# Design review: a minibinder for an AA9 lytic polysaccharide monooxygenase

Target, a fungal AA9 family lytic polysaccharide monooxygenase: MDSYTKVRSSHSSLLNGGSPSVDEFNTCTRVPPSNSPVTTVTSGDIRCNVGGSKGVTGICAAPAGGNMTVEMHAQPGDRSFSNQAIEGNHFGPVIVYMSKVTDATTDPGSGSWLKADEEGYNSTTKKWGTDTLNSNCGHRSFTIPASISPGAYLSAGGAQLYMSCYQVNITGGGAASPAGVSFPGAYNATDPGILIDIYKPIIDYVIPGPAVFAE

Starting binder, 67 residues: MSAETFLDKLQGLVNNIEYYSKEEAEANLKDFQKKFKEMAEAGELTDEQKKRAMELMEKVKELIKKM

Predicted structure:
């Protein structure tokens, strides 16, 4: 997103239906060190943000076929619906990936990633995924594929280049082990969905990366 | 903030309220009530939009009572 100004989305949390009030420092979230965007799509930072190869101790449980909600904030502790979750004139897609791992608390994100959810640009409404995210105070809910195999996962989600990773244990599910993509590798710095002038008319925005996994 | 954005955010609070503490939900409701009054006094809401906003804020109040 070459049109992003210096957005400061300093914290992300993964919410699963249940008790509210997620503290970004004591959950399953690998919290990025700042609200700055990832600047290099060809480095390992594109997985889990800067410093995100280092895990945390928390694990969030979620059932396959259930919903998960990514929560993003521009500033630490600001969960007010009257404020923007992505501040300024920052526009882009919101994307969620998932990667099956052996141990969600230690895996660096170097395995295979399936795309679980996305929202790009609607040329009719002129709304981006980040606009929808802001209308929901940083929340993006998606359905965990019902057919995927249970066990430890990393989930990477949020506004493009502002993602965080979440350490998840998926329960239930089936036997699906879909092919995915690698990060780095799947994105190119000159990808038209990454390098784009949002101030010119956009007719057909193509979201970077693979299609959302179809069950 | 436009009337459309205000209503979208208020609907967002309804849809996401279970992820907040009672105290956080109450604080958000107060902010929306204040903004609603300001927008209504400024003539920024149609009668239909005022009705929708009041319905959503009443829904938030009901949800908070159950927390």
């Amino acid at each position: 997103m070459d049109s992003y100004t210096k957005v400061r989305s300093s914290h992300s949390s993964l919410l699963n239906g249940g008790s509210p009030s997620v503290d970004e420092f004591n959950t399953c979230t690998r919290v990025p060190p700042s609200n700055s965007p990832v600047t290099t799509v060809t480095s390992g930072d594109i997985r889990c943000n800067v410093g995100g190869s280092k895990g945390v101790t928390g694990i969030c449980a979620a059932p396959a076929g259930g919903n998960m909600t990514v929560e993003m904030h521009a500033q630490p502790g600001d969960r007010s619906f009257s404020n923007q979750a992505i501040e300024g004139n920052h526009f882009g897609p919101v994307i969620v990936y998932m990667s099956k791992v052996t141990d969600a608390t230690t895996d660096p994100g170097s395995g295979s990633w399936l795309k679980a959810d996305e929202e790009g640009y609607n040329s009719t409404t002129k709304k981006w995924g980040t606009d929808t995210l802001n209308s929901n105070c940083g929340h993006r809910s998606f359905t965990i594929p019902a057919s995927i195999s249970p066990g430890a996962y990393l989930s990477a989600g949020g506004a493009q280049l502002y993602m965080s990773c979440y350490q998840v244990n998926i329960t239930g599910g089936g036997a699906a082990s879909p092919a995915g993509v690698s990060f780095p590798g799947a994105y190119n710095a000159t990808d038209p969905g990454i390098l784009i002038d949002i101030y010119k008319p956009i007719i057909d925005y193509v979201i970077p990366g693979p299609a959302v996994f179809a069950e | 903030m436009s009337a459309e954005t205000f209503l979208d955010k208020l609907q967002g609070l309804v849809n996401n309220i279970e992820y907040y503490s009672k105290e956080e939900a109450e604080a958000n409701l107060k902010d929306f009530q204040k903004k609603f009054k300001e927008m209504a006094e400024a003539g920024e809401l149609t009668d239909e939009q005022k009705k929708r906003a009041m319905e959503l804020m009443e829904k938030v109040k009901e949800l908070i009572k159950k927390m």

The site centres on a target loop carrying R79 and F81. Binder residues L13, Y20 and F32 gather around target F81, while binder K9 and N28 hydrogen-bond to its backbone and binder E24 forms a salt bridge with target R79. Binder N16 and Y19 reach the neighbouring strands, at target H139, L15 and T69.

All structures and effects here are computed, and none has been confirmed by experiment. Each step edits the parent, meaning the best binder so far, and is compared with it.

## Step 1: Y19I

Introducing Y19I is predicted to decrease affinity for the target. In the parent, Y19 ends helix 1, lies against target L15 and hydrogen-bonds to target T69, while its backbone bonds to target S21 and R79. The variant cannot be placed reliably. Short, branched isoleucine may lack the reach of an aromatic ring. The edit is dropped.

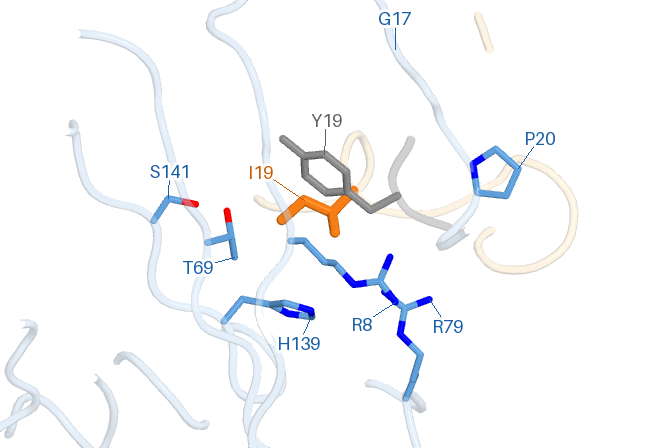
Y19I near target T69, R79 and H139, with the old side chain gray, the new one orange and target residues blue. The close-ups each come from a single predicted structure, whose polar contacts are dashed; the text follows the consensus of the predictions, so the two can differ.

## Step 2: L13I/E18Y/Y19Q/N28K

L13I/E18Y/Y19Q/N28K probably impairs binding severely, judging by the prediction. The set alters the binder's L13 and N28 contacts with target F81 and removes the Y19 ring, whereas binder E18 only grazes the target. No dependable pose emerges, and no single edit can be blamed. The parent stays.

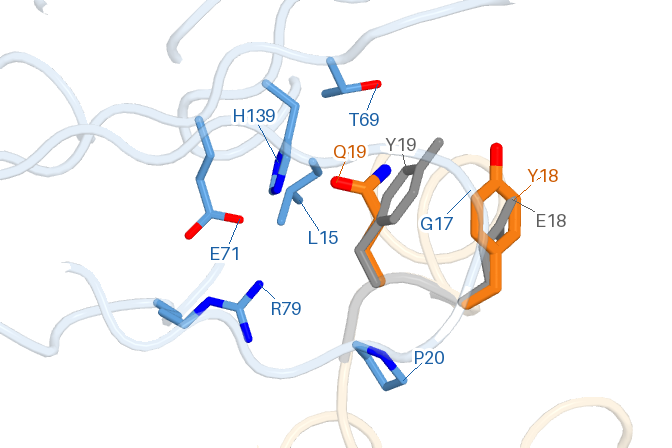
Y19Q and E18Y laid onto the parent's pose, near target L15, P20, T69 and H139.

## Step 3: N28Y

Put simply, N28Y is predicted to leave the binder sticking about as before. On helix 2, asparagine's hydrogen bond to the target F81 backbone gives way to tyrosine packing against target S80 and F81. Binder K9 also loses its bond to that backbone. The packing may roughly repay the lost bonds, and the edit is not kept.

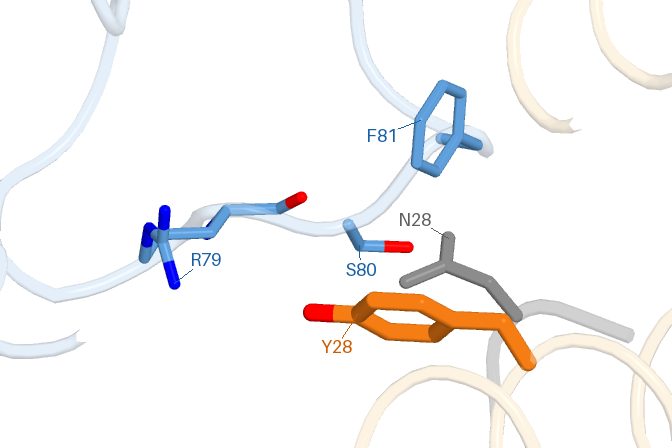
N28Y beside target R79, S80 and F81.

## Step 4: L13Y/Y20I/E24D/D31H

One would expect the L13Y/Y20I/E24D/D31H variant to bind far more weakly than the parent. It enlarges a side chain touching target F81, removes the ring lying against target R79, F81 and H139, and shortens the acid paired with target R79. Binder D31 has little contact to lose. Without a trustworthy pose the cause stays open, and the set is discarded.

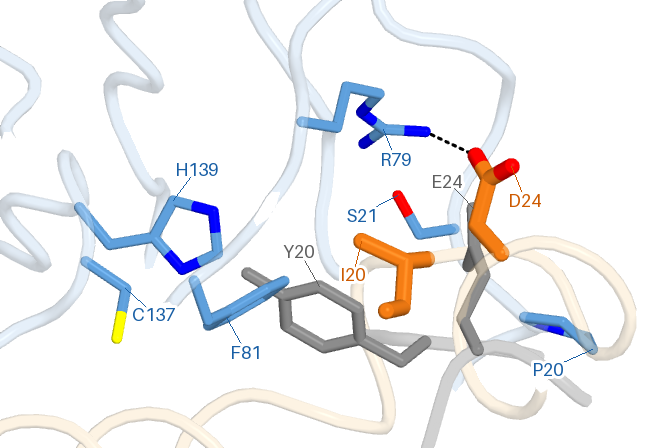
Y20I and E24D with target R79, F81 and H139.

## Step 5: D8H/N16L/E18M/Y20Q

The D8H/N16L/E18M/Y20Q variant roughly keeps its predicted affinity. Binder H8 rests on target S135 and hydrogen-bonds to target N136, binder L16 adds contact with target F81, and binder M18 stays peripheral. Binder Q20 retains target F81 but gives up target R79 and H139. Elsewhere, binder K9 changes backbone partners and Y19 loses its bond to target T69. Gains and losses may cancel, and the parent stands.

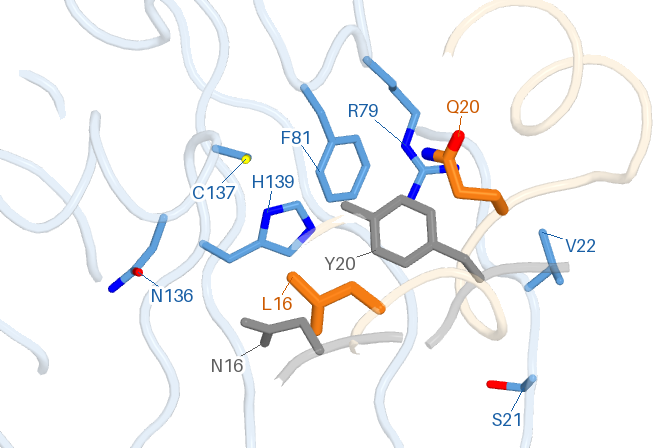
Y20Q and N16L among target R79, F81, N136 and H139.

## Step 6: L13M

Introducing L13M greatly increases predicted affinity. Both side chains pack against target F81. Elsewhere, binder D8 gains packing and a hydrogen bond with target S135, binder N16 bonds to the target N136 backbone, and binder K9 releases the target F81 backbone. Flexible, unbranched methionine may let helix 1 settle better, though the contacts do not fully explain so large a gain. This variant becomes the parent.

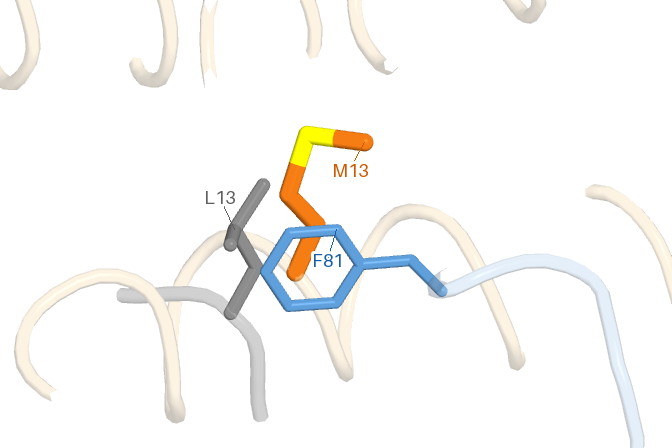
L13M against target F81.

## Step 7: K9Q/M13I/E18T/E24L

By the prediction, K9Q/M13I/E18T/E24L probably does great harm to binding. The parent's K9 hydrogen-bonds to target Q84 and the backbones of target N83 and N134, a role that shorter, neutral glutamine may fill poorly. The set also replaces the methionine at target F81 and the acid facing target R79. The variant has no reliable placement and is dropped, with the individual effects unresolved.

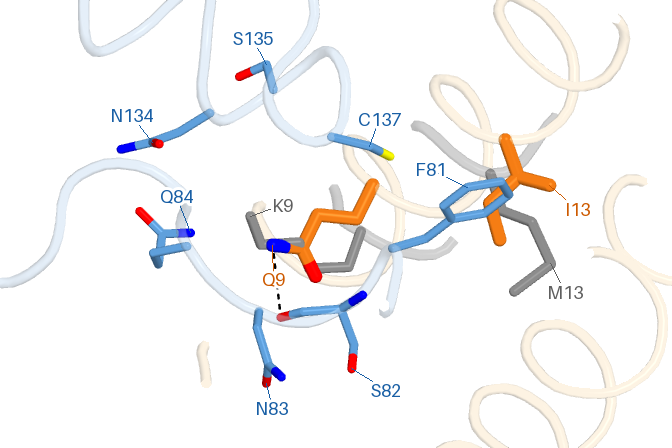
K9Q and M13I near target F81, N83, Q84 and N134.

## Step 8: D8Q/K9Q/Y20G/E24G

Put simply, D8Q/K9Q/Y20G/E24G makes the modelled binder stick much less tightly. The glycines remove the ring and the acid that both meet target R79, and may loosen the binder's fold. The glutamines replace the partners of target S135 and Q84. Any of these could contribute, but the pose is too uncertain to say. The parent is retained.

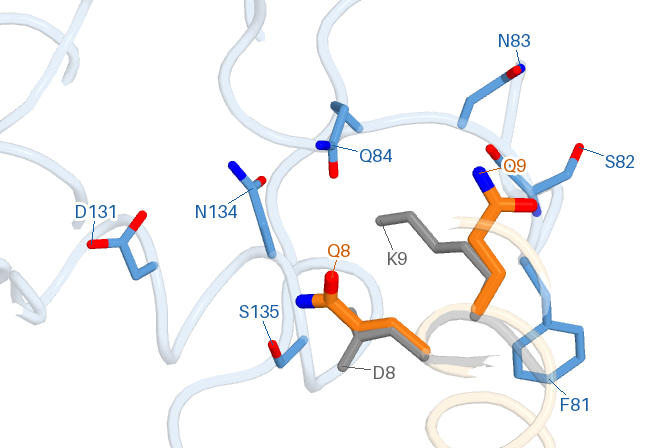
K9Q and D8Q laid onto the parent's pose, near target Q84, N134 and S135.

## Step 9: N16V

One would expect the N16V variant to bind more tightly than the parent. Asparagine hydrogen-bonds to target N136 and H139, whereas valine keeps the packing on both and adds target F81. Binder D8 leaves target S135 for a salt bridge with target K127, binder N15 bonds to target N136, and binder K9 regains the target F81 backbone. A compact nonpolar group seems to suit the space between the target's rings. N16V is carried forward.

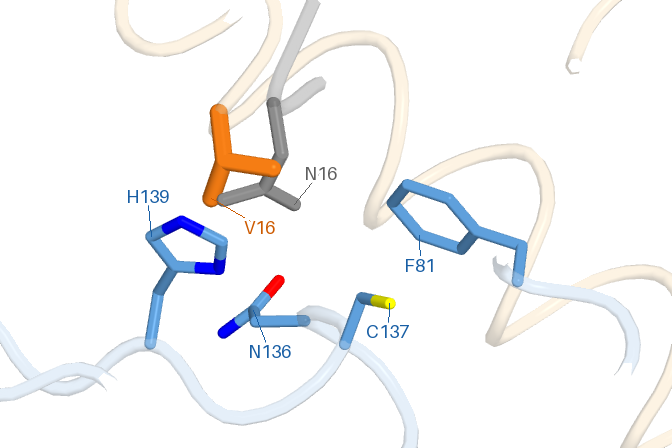
N16V among target F81, N136 and H139.

## Step 10: E18D/Y19F/Y20F/A40T

The E18D/Y19F/Y20F/A40T variant gains predicted affinity. Binder F19 loses the tyrosine's hydrogen bonds to target T69 and S141 but still covers target L15, T69 and H139. Binder F20 loses a bond to the target R79 backbone, keeps its packing and adds target C137. Binder D18 lacks the glutamate's bond to the target G18 backbone, and binder T40 makes no lasting contact.

The rings appear to matter more than their hydroxyls, although no edit can be credited alone. All four pass into the parent.

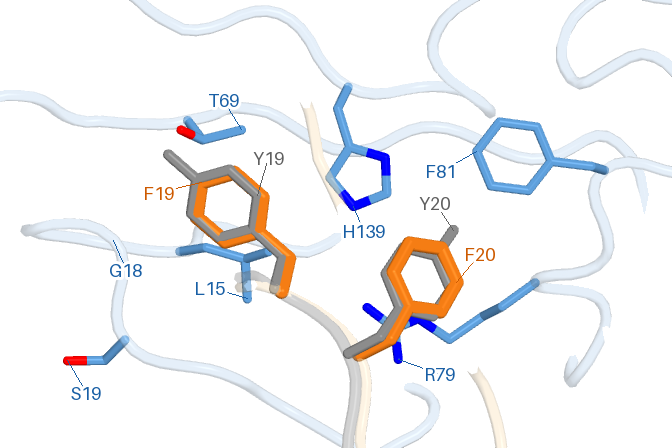
Y19F and Y20F with target L15, T69, R79, F81 and H139.

## Step 11: M13E

Introducing M13E lowers predicted affinity. Glutamate still touches target F81, but binder N28 loses its hydrogen bond to that residue's backbone, and binder D31 loses one to target S82. A charge against a nonpolar ring is plausibly costly and may disturb helix 2. Methionine stays.

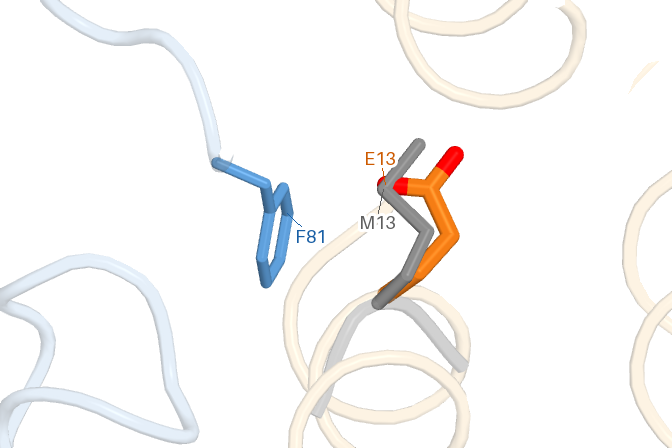
M13E against target F81.

## Step 12: S21N

S21N probably makes little difference to modelled binding. In the binder's loop between the helices, serine brushes target V22 and asparagine brushes target S19. Neither seems to contribute much, and the edit is left out.

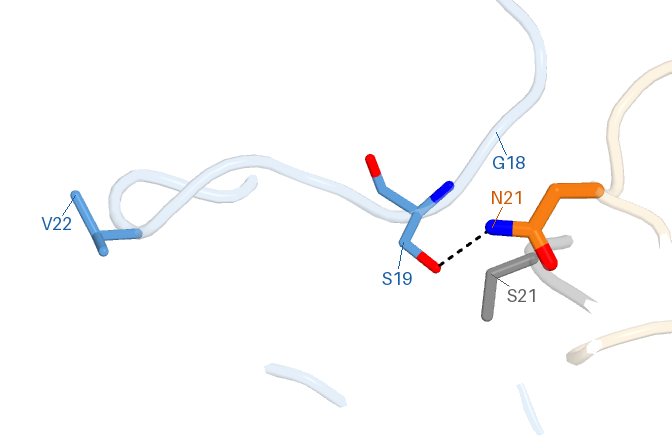
S21N near target G18, S19 and V22.

## Step 13: G12Q

Put simply, G12Q is predicted to make the binder stick far less tightly. Binder G12, on helix 1, faces target F81, S135 and N136 with only faint contact, and the variant finds no convincing pose. The likely reason is that the helix passes too close to admit a long side chain. Glycine is kept.

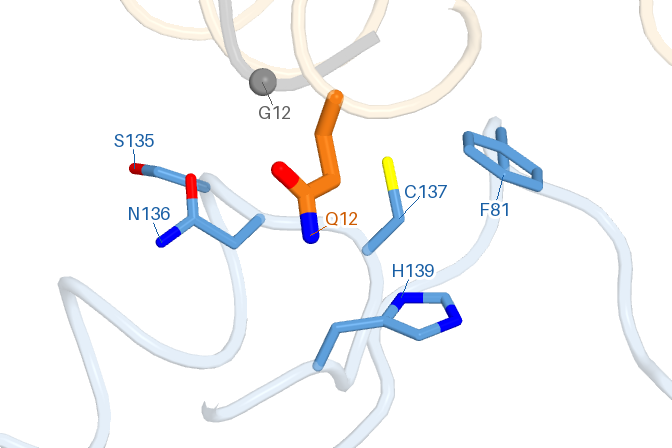
G12Q facing target F81, S135 and N136.

## Step 14: E4I

One would expect the E4I variant to bind about as tightly as the parent. Near the start of helix 1, a salt bridge to target K127 becomes a glancing contact. The bridge appears dispensable, perhaps because binder D8 pairs with the same lysine. The parent is unchanged.

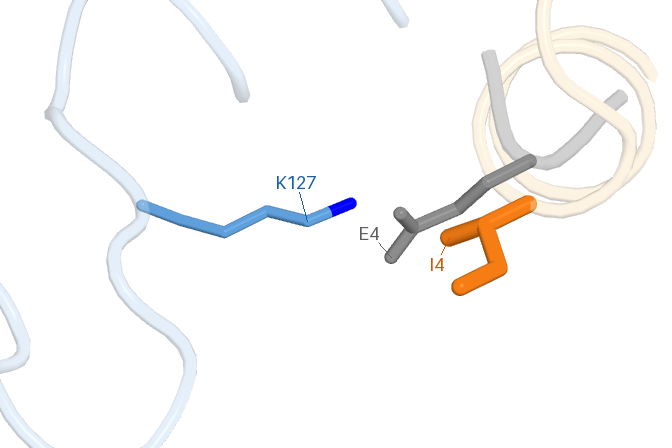
E4I beside target K127.

## Step 15: E24Y

The E24Y variant loses a great deal of predicted affinity. Tyrosine packs against target R79 and S80 and hydrogen-bonds to their backbones, but the salt bridge to target R79 is gone. So are the links from binder E4 to target K127 and from binder D31 to target S82. The new contacts apparently cannot replace the charge pair, and the edit is rejected.

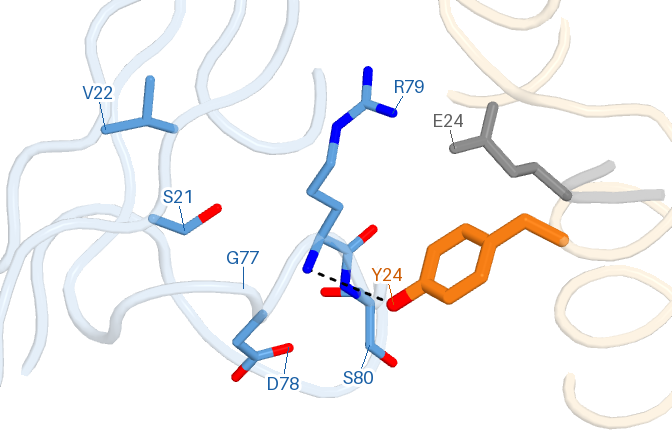
E24Y beside target D78, R79 and S80.

## Step 16: K9R/F19L/F20Y/N28Y

Introducing K9R/F19L/F20Y/N28Y sharply decreases predicted affinity. Binder R9 keeps the bond to the target F81 backbone but loses target Q84, and binder L19 no longer reaches target L15 or G18. Binder Y20 regains the target R79 backbone, while binder Y28 trades its hydrogen bond for packing. The salt bridges to target K127 and the bond to target S82 also disappear.

N28Y alone is about neutral in an earlier parent, which hints at the other edits without isolating any. The set is dropped.

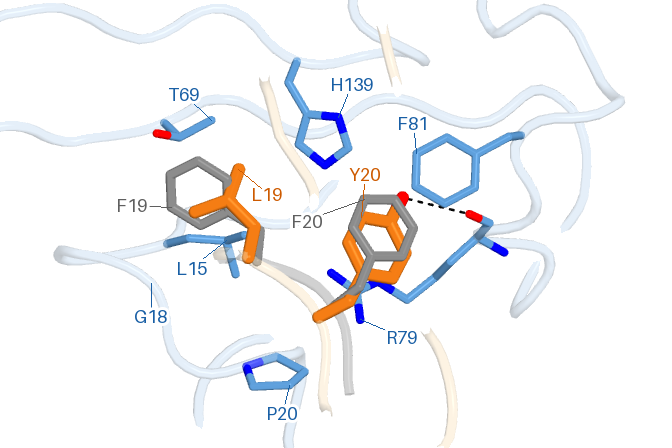
F19L and F20Y with target L15, T69, R79, F81 and H139.

## The resulting design

The best design overall comes from step 10: MSAETFLDKLQGMVNVIDFFSKEEAEANLKDFQKKFKEMTEAGELTDEQKKRAMELMEKVKELIKKM

It carries L13M/N16V/E18D/Y19F/Y20F/A40T, has a confidently modelled interface, and is predicted to bind far better than the starting binder.

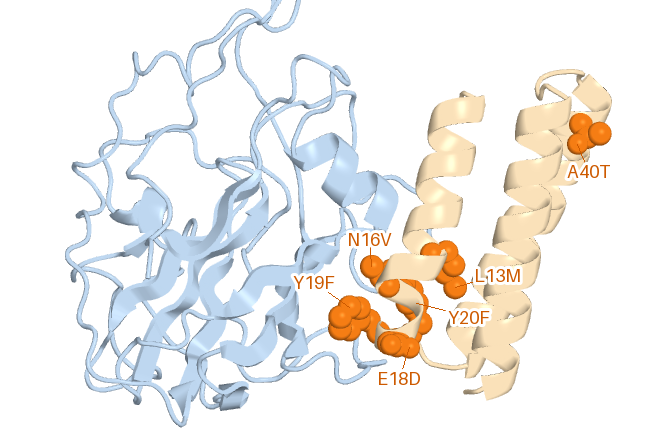
The final complex, with the target pale blue, the binder pale orange and side chains that differ from the start as orange spheres.

## What this target wants from a binder

The predictions favor nonpolar packing around target F81 and H139. Methionine at binder position 13 and valine at 16 are each supported by a single edit, while binder F32 joins the cluster but is untested. Aromatic rings suit binder positions 19 and 20, with phenylalanine supported only as part of a combined change.

Around that core, the predictions favor glutamate at binder position 24, facing target R79. Lysine at binder position 9 also looks worth keeping for its hydrogen bonds to the target loop, although it is never varied alone. Binder positions 4, 21 and 28 each tolerate the one replacement tried on its own.

The binder changes to avoid are a long side chain at 12, a negative charge at 13, loss of the ring at 19 and loss of the acid at 24.